The target is hypoxia-inducible factor-proline dioxygenase.

Target sequence: MYRVLKSLSSLLLQAMVACYPGNGTGYVRHVDNPNGDGRCVTCIYYLNKDWDAKVSGGILRIFPEGKAQFADIEPKFDRLLFFWSDRRNPHEVQPAYSTRYAITVWYFDADERARAKVKYLTGEKGVRVELKPSDSISKDVL

Starting minibinder sequence: QDPDDAEILKEIIRALREYLKALIREYREEAEKEGDPEERELLAIIEEALAALLKRVERILEVGIDEVADIIKQMFDFDDDDQ

Predicted starting complex, target first:
């Protein structure tokens, strides 16, 4: 379950507050912005006190482009994470067995975001279909 | 090169501070007007989570990003902290 927070017209940021059920769900390897939707930086703030990944799972694994190693990040309380939203940082969420809370914030590049909106309005990719604040391009595990 | 990325991150954190301040004010005002107790409680929980993040963001801006533990930056360097 998640709730997309209001976007402010003077800032190109969007936040989502999410509660992910701990029923063994994860999220397969993906890129937040693979195709130019405007997002350039992903910020995640974790709210889970006393998280033990050996018991509860829920590890975020990031595979930085061009590197053989990956980084495992536990969703610990008060942990703040920043990474490029594009194809530089494919990542996945391993299965979680406790309820996991996070705030995700995306920073948008204004020019790329404007181009993405024009692309949908030209009709080549269809008409822009919705105006709902709940529309998130990347659906983290709910 | 790396200094440019660090400055970009600092600008992002400053923008995040202003965004969070505005969001917290709006959600507080909405909670005060909300008549449904369950929705009011949800709005209060959201505000508390945003306030926690804002406090963290203000700390970063006060003492510098390098002085605050438990911040992971995958923007510039990959670092394997598993030891």
């Amino acid at each position: 379950m998640y709730r997309v927070l209001k976007s402010l017209s003077s800032l190109l940021l969007q936040a989502m507050v999410a509660c992910y059920p701990g029923n063994g769900t994860g999220y397969v390897r993906h890129v937040d912005n693979p195709n130019g939707d405007g997002r350039c930086v992903t910020c995640i703030y974790y709210l889970n006190k006393d998280w033990d990944a050996k018991v509860s799972g829920g590890i975020l694994r990031i595979f930085p482009e061009g590197k053989a190693q990956f980084a495992d990040i536990e969703p610990k309380f008060d942990r703040l994470l920043f990474f490029w939203s594009d194809r530089r940082n494919p990542h996945e969420v391993q299965p979680a067995y406790s309820t996991r809370y996070a705030i995700t914030v995306w920073y948008f590049d204004a020019d790329e975001r404007a181009r993405a909106k024009v692309k949908y309005l030209t009709g080549e990719k269809g008409v822009r279909v919705e105006l709902k604040p709940s529309d998130s391009i990347s659906k983290d595990v709910l | 090169q790396d200094p440019d990325d660090a400055e970009i991150l600092k600008e992002i954190i400053r923008a995040l501070r202003e965004y969070l301040k505005a969001l917290i004010r709006e959600y507080r005002e909405e909670a005060e007007k909300e008549g449904d107790p369950e929705e009011r409680e949800l709005l209060a929980i959201i505000e508390e989570a945003l306030a926690a993040l804002l406090k963290r963001v203000e700390r970063i801006l006060e003492v510098g990003i390098d002085e605050v533990a438990d911040i992971i930056k995958q923007m510039f360097d990959f670092d394997d902290d598993d030891q």

Nothing here is measured in the laboratory: every structure and outcome is a computational prediction.

## Design 1: D80R

Against the parent, here the starting binder, D80R likely ties on binding. Neither aspartate nor arginine keeps a lasting contact with the target from this loop position, which may explain why reversing the charge matters so little. The parent is retained.

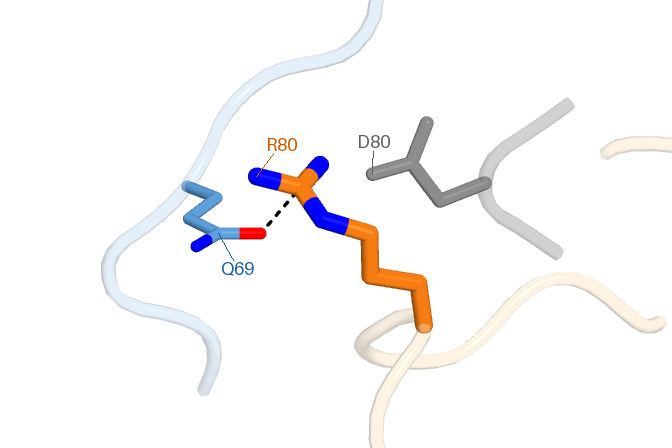
D80R near target Q69, with the old binder overlaid on the new pose (old side chain gray, new one orange, target residues blue). Only one of the repeated predictions is pictured each time, with dashes for its possible hydrogen bonds; the description keeps to bonds found in a majority of the models.

## Design 2: L43M

The L43M variant is predicted to bind the target about as tightly as the parent, and is not adopted. In helix 2, leucine only grazes target R3 and methionine finds no stable partner, so there seems little to lose.

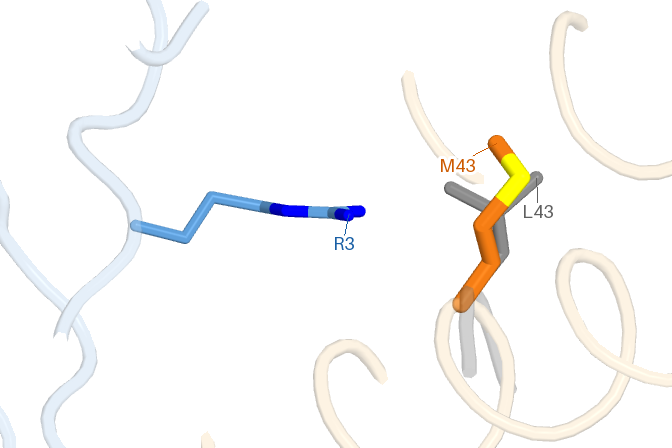
L43M beside target R3.

## Design 3: F76M

For F76M, the prediction is essentially no change from the parent. The loop phenylalanine has no consistent contact, whereas methionine rests against target F82 and W84. This added packing brings no evident benefit, and F76 stays.

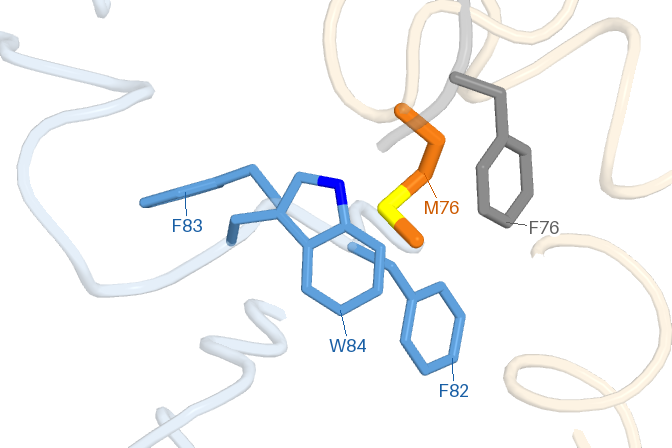
F76M with target F82, F83 and W84.

## Design 4: Y19I

With Y19I, the binder is expected to bind more weakly than the parent. The helix 1 tyrosine lies against target L8, L11, L13, Q14 and A15 and hydrogen-bonds to the backbone of target K6 and A15. Isoleucine keeps only the packing with L8, L13 and A15. Other binder contacts rearrange, with E11 gaining a hydrogen bond to target Y107 while L23 and L50 leave target L5. The gains apparently cannot offset the missing ring and hydroxyl, and the replacement is discarded.

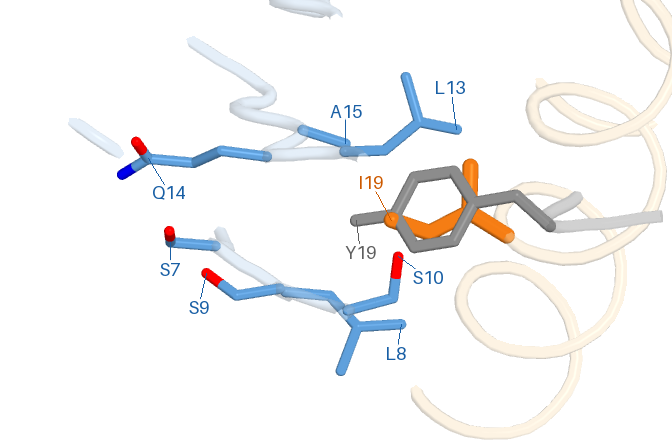
Y19I among target S7, L8, S9, S10, L13, Q14 and A15.

## Design 5: I71T

Compared with the parent, I71T likely ties on binding. The strand isoleucine touches target F82, and the smaller, more polar threonine does not. That contact appears dispensable, perhaps because binder L9, I13 and M75 also cover F82. The parent stands.

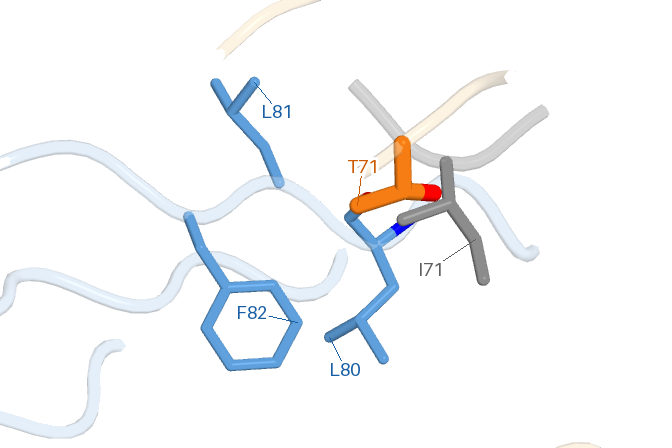
I71T alongside target L80, L81 and F82.

## Design 6: E39D/L53D

The complex with the E39D/L53D variant is predicted to be far weaker than the parent's. In the parent's helix 2, E39 forms a salt bridge with target R3, and L53 sits against target Y45 and I103. The variant cannot be placed reliably on the target and is dropped. A carboxylate on a hydrophobic surface is a plausible cause, but neither replacement is tested alone.

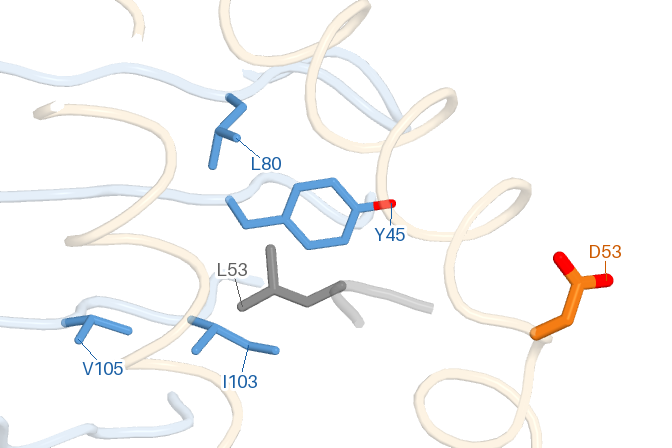
L53D overlaid on the parent's pose, with target Y45, L80, I103 and V105.

## Design 7: I13R/A49E

For I13R/A49E, the computed result is a large regression from the parent. Originally, I13 in helix 1 meets target F82, and A49 in helix 2 fits against target L47 and I103. No trustworthy binding arrangement emerges for the variant. Both replacements bring longer, charged side chains to nonpolar patches, so either could be responsible, and neither is kept.

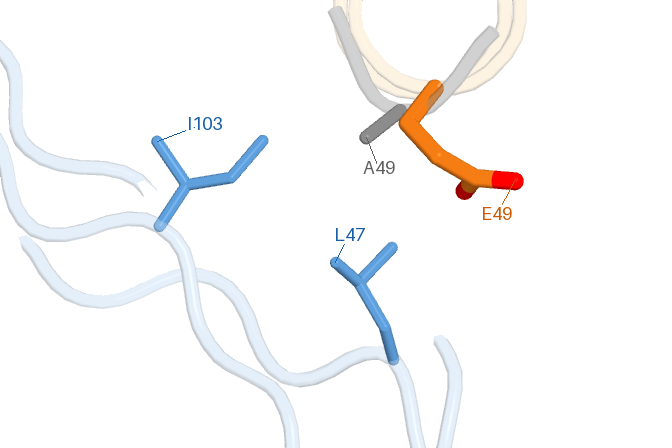
A49E superimposed on the parent's pose, with target L47 and I103.

## Design 8: Y19V

Carrying Y19V, the binder is expected to bind far more weakly than the parent. Of the tyrosine's partners, valine retains only target L13. The binder shifts, and its L23 and Y27 lose hold of target L5. Together with Y19I, this suggests that the position needs reach: both branched side chains forfeit the hydrogen bonds, and the shorter fares worse. Y19 remains.

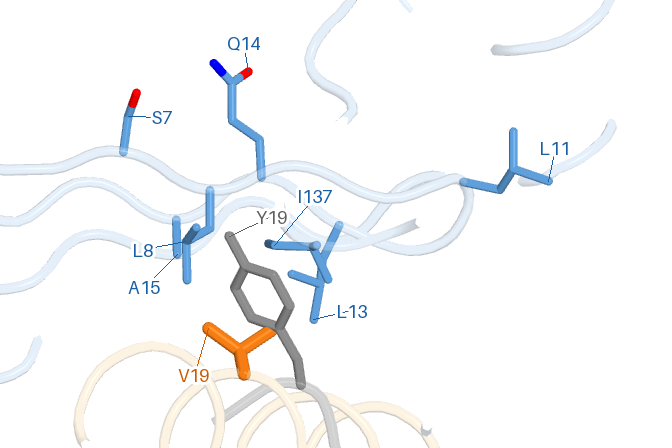
Y19V with target S7, L8, L11, L13, Q14, A15 and I137.

## Design 9: I12L

Against the parent, I12L likely wins on binding. Leucine preserves this helix 1 position's packing with target V41 and Y107 and adds a backbone hydrogen bond to Y107, although binder L23 loses target K6. Moving the side-chain branch away from the backbone generally suits a helix and may let this one seat better. This design becomes the parent.

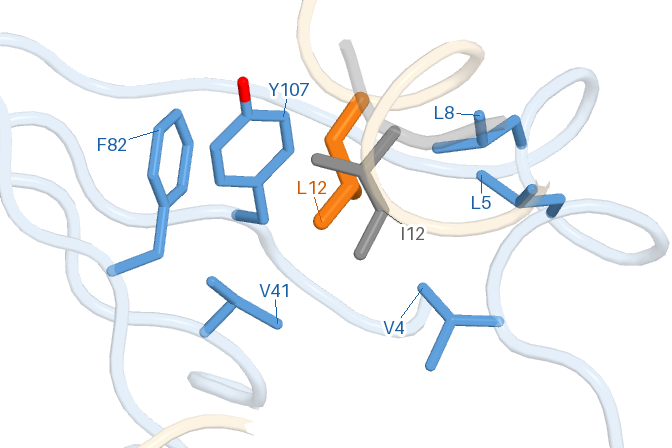
I12L amid target V4, L5, L8, V41, F82 and Y107.

## Design 10: F76E

The F76E complex is modelled as about as tight as the parent's. In the current parent, the loop phenylalanine leans on target W84, whereas glutamate forms a salt bridge with target K67. Binder D77 also pairs with target R88. Trading packing for charge pairs seems to be an even exchange, and it is not carried forward.

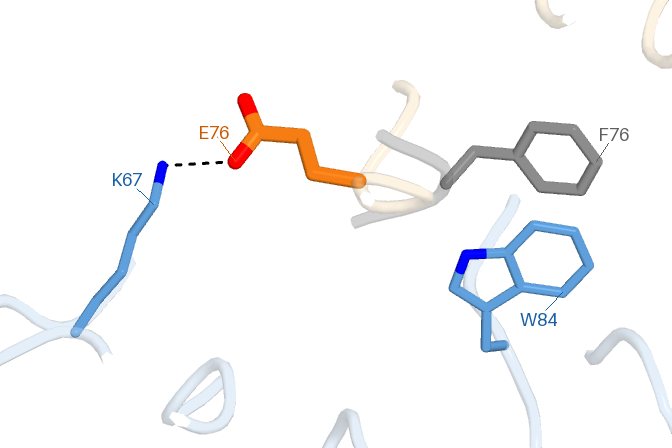
F76E with target K67 and W84, the old binder overlaid on the new pose.

## Design 11: L12K

For L12K, the prediction is a large step back from the parent. Lysine retains the packing with target V41 and Y107 and the backbone hydrogen bond, so the contacts do not explain the loss. One possibility is the cost of partly burying a charge where isoleucine and leucine are accommodated. L12 is kept.

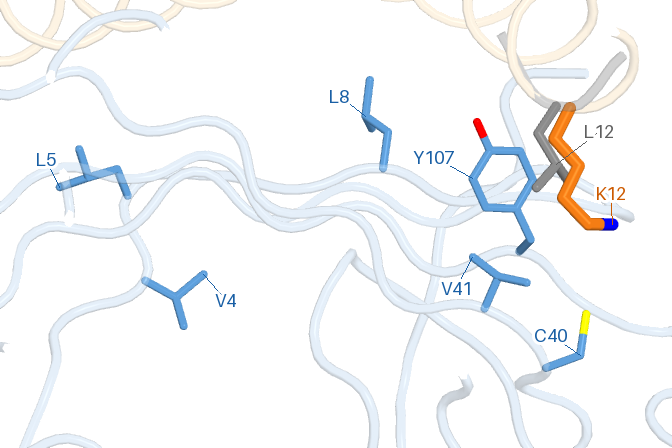
L12K among target V4, L5, L8, C40, V41 and Y107.

## Design 12: I8V

With I8V, the binder is expected to bind about as strongly as the parent. The helix 1 isoleucine has no persistent contact, and valine merely brushes target L5. The position appears peripheral, and the parent is unchanged.

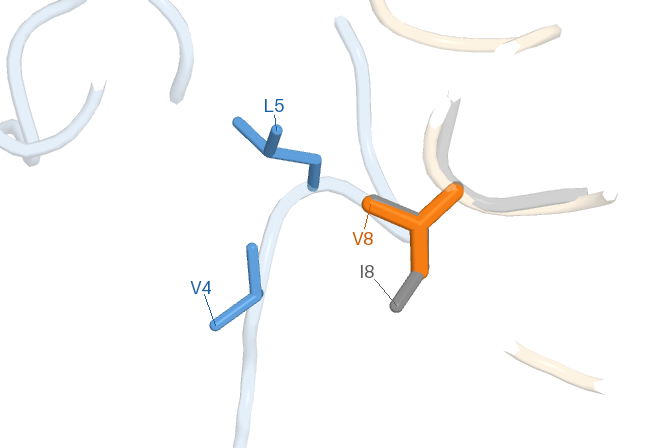
I8V near target V4 and L5.

## Design 13: D4T

Set against the parent, D4T likely ties on binding. Neither residue engages the target steadily from the start of helix 1. Binder A49 regains contact with target L47 without apparent benefit, and the replacement is left behind.

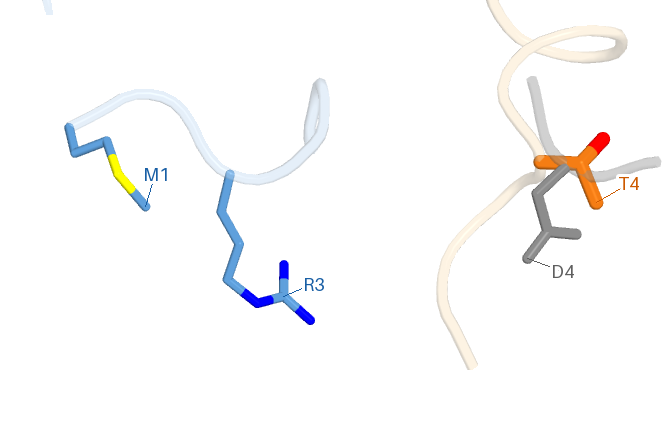
D4T near target M1 and R3.

## Design 14: D70I/I72V

The D70I/I72V variant is predicted to bind about as tightly as the parent. In the parent, loop residue D70 makes a salt bridge with target R79, strand residue I72 nestles among target I73, R79 and L81, and both hydrogen-bond to the target backbone. Neither new residue holds a stable contact. These losses leave the tie unexplained, and the parent is retained.

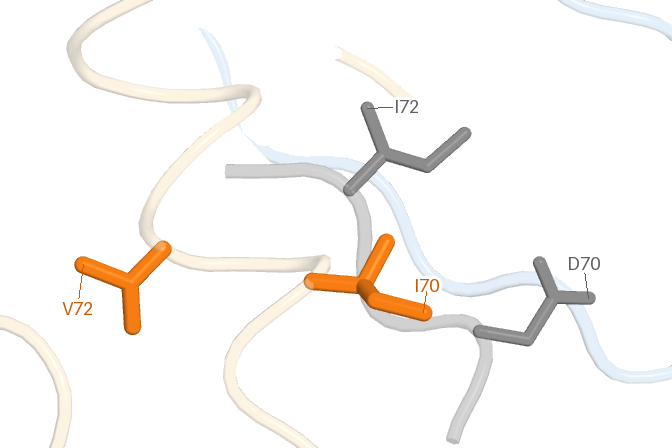
D70I/I72V, with the old binder overlaid on the new pose and no target residue near enough to draw.

## Design 15: Q74F

For Q74F, the computed result is an improvement on the parent. There, the strand glutamine only skims target A71. The binder now repositions, and phenylalanine settles among target I62, P64, A71, I73, L81 and F83, with backbone hydrogen bonds to target F82, W84 and N89. Binder F78 gives up target P64. The new ring plausibly fills a hydrophobic pocket and steadies the strand pairing. Q74F joins I12L in the parent.

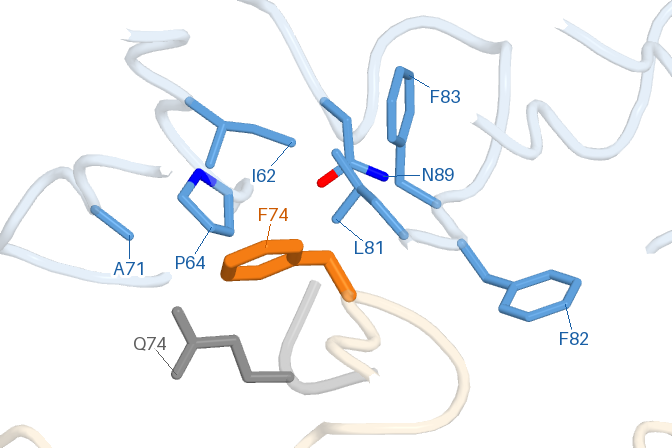
Q74F with target I62, P64, A71, L81, F82, F83 and N89.

## Design 16: K73F

Bearing K73F, the binder is expected to bind about as strongly as the parent. The strand lysine makes only glancing contact with target F82, while phenylalanine packs against it. However, binder F74 loses its backbone hydrogen bond with target W84. These effects may cancel, and K73 stays.

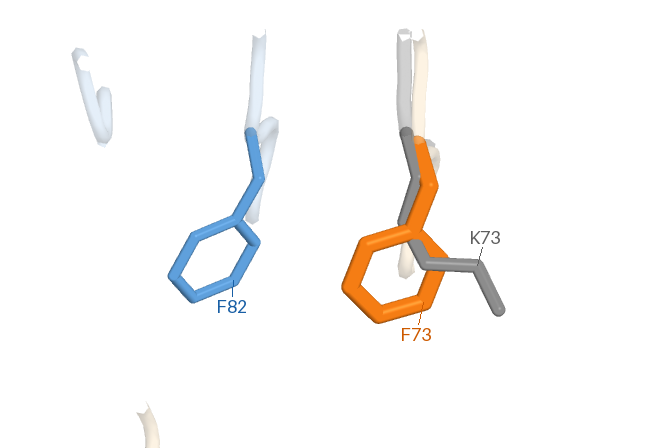
K73F beside target F82.

## Design 17: E11Q/A52E

Against the parent, E11Q/A52E likely wins on binding. In helix 1, glutamine touches target L8 just as glutamate does. In helix 2, alanine reaches only target Y45, whereas glutamate extends to L47 and F77 as well, despite lying near the like charge of target D78. Binder E26 also gains a salt bridge with target K132. The broader packing may help, but neither replacement can be credited separately. Both enter the parent.

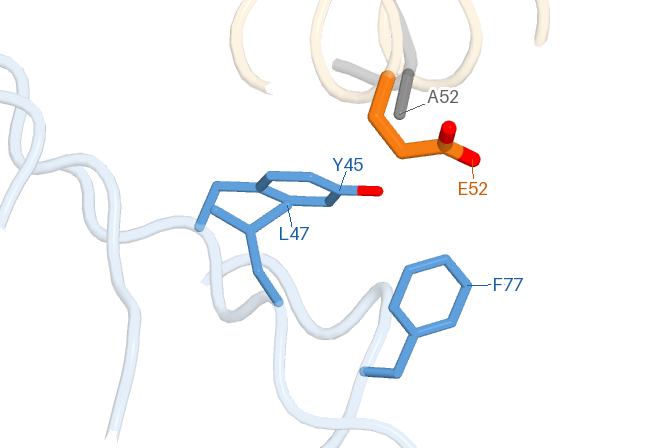
A52E with target Y45, L47 and F77.

## Design 18: D70I

The D70I complex is predicted to be less tight than the parent's. Isoleucine preserves the loop's backbone hydrogen bond with target L80 but loses the packing and salt bridge with target R79. Binder R56 and F74 also lose hydrogen bonds to the backbone of target D78 and W84, respectively. The charge pair may matter here, although the tie of D70I/I72V on an earlier parent suggests that its value depends on context. D70 is retained.

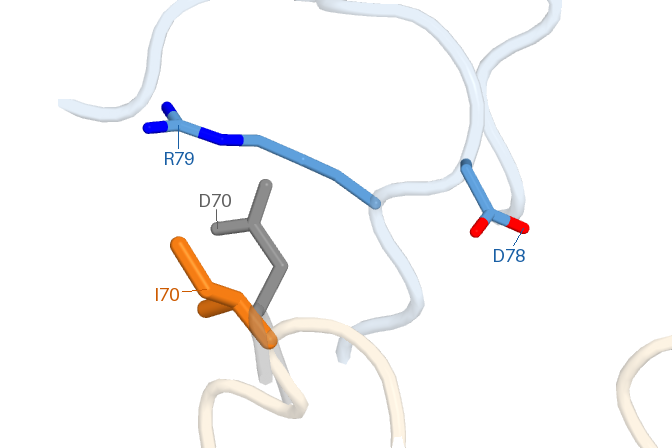
D70I near target D78 and R79.

## What the predictions favor

The best binder overall is design 17, which carries E11Q/I12L/A52E/Q74F. It is predicted to bind far better than the starting binder, through a confidently modelled interface.

Final sequence: QDPDDAEILKQLIRALREYLKALIREYREEAEKEGDPEERELLAIIEEALAELLKRVERILEVGIDEVADIIKFMFDFDDDDQ

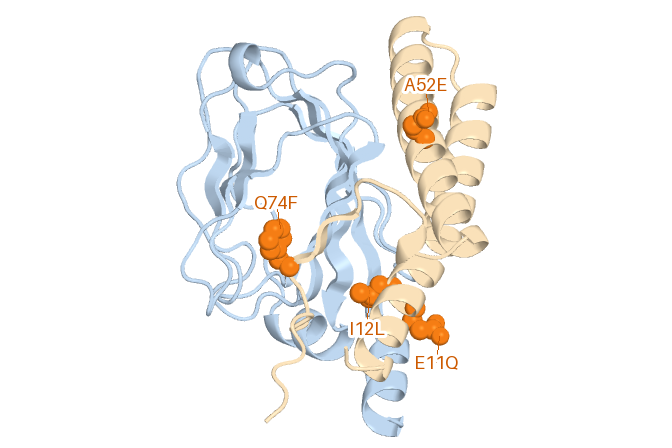
The final complex, with the target pale blue, the binder pale orange and the E11Q/I12L/A52E/Q74F side chains as orange spheres.

The predictions favor two helices with largely hydrophobic contact faces, together with a strand paired to the target backbone. In helix 1, they prefer leucine at position 12, against target V41 and Y107, and tyrosine at 19, spanning target L13 to A15. Some partners of this region are less certain, since binder L23, Y27 and L50 meet target L5 in the starting model but L131 in the final one.

In the strand, the preferred residue at 74 is phenylalanine, set in the pocket around target I62, L81 and F83. In that background, aspartate is favored at loop position 70, opposite target R79. Binder Q11 and E52 are supported only as a pair, and the case for nonpolar residues at 13, 49 and 53 likewise rests on double replacements.

The predictions disfavor short branched side chains at binder position 19, lysine at 12 and, more tentatively, new charges facing target F82 or I103. The single replacements tried at binder positions 4, 8, 43, 71, 73, 76 and 80 make little difference, even where they add a contact.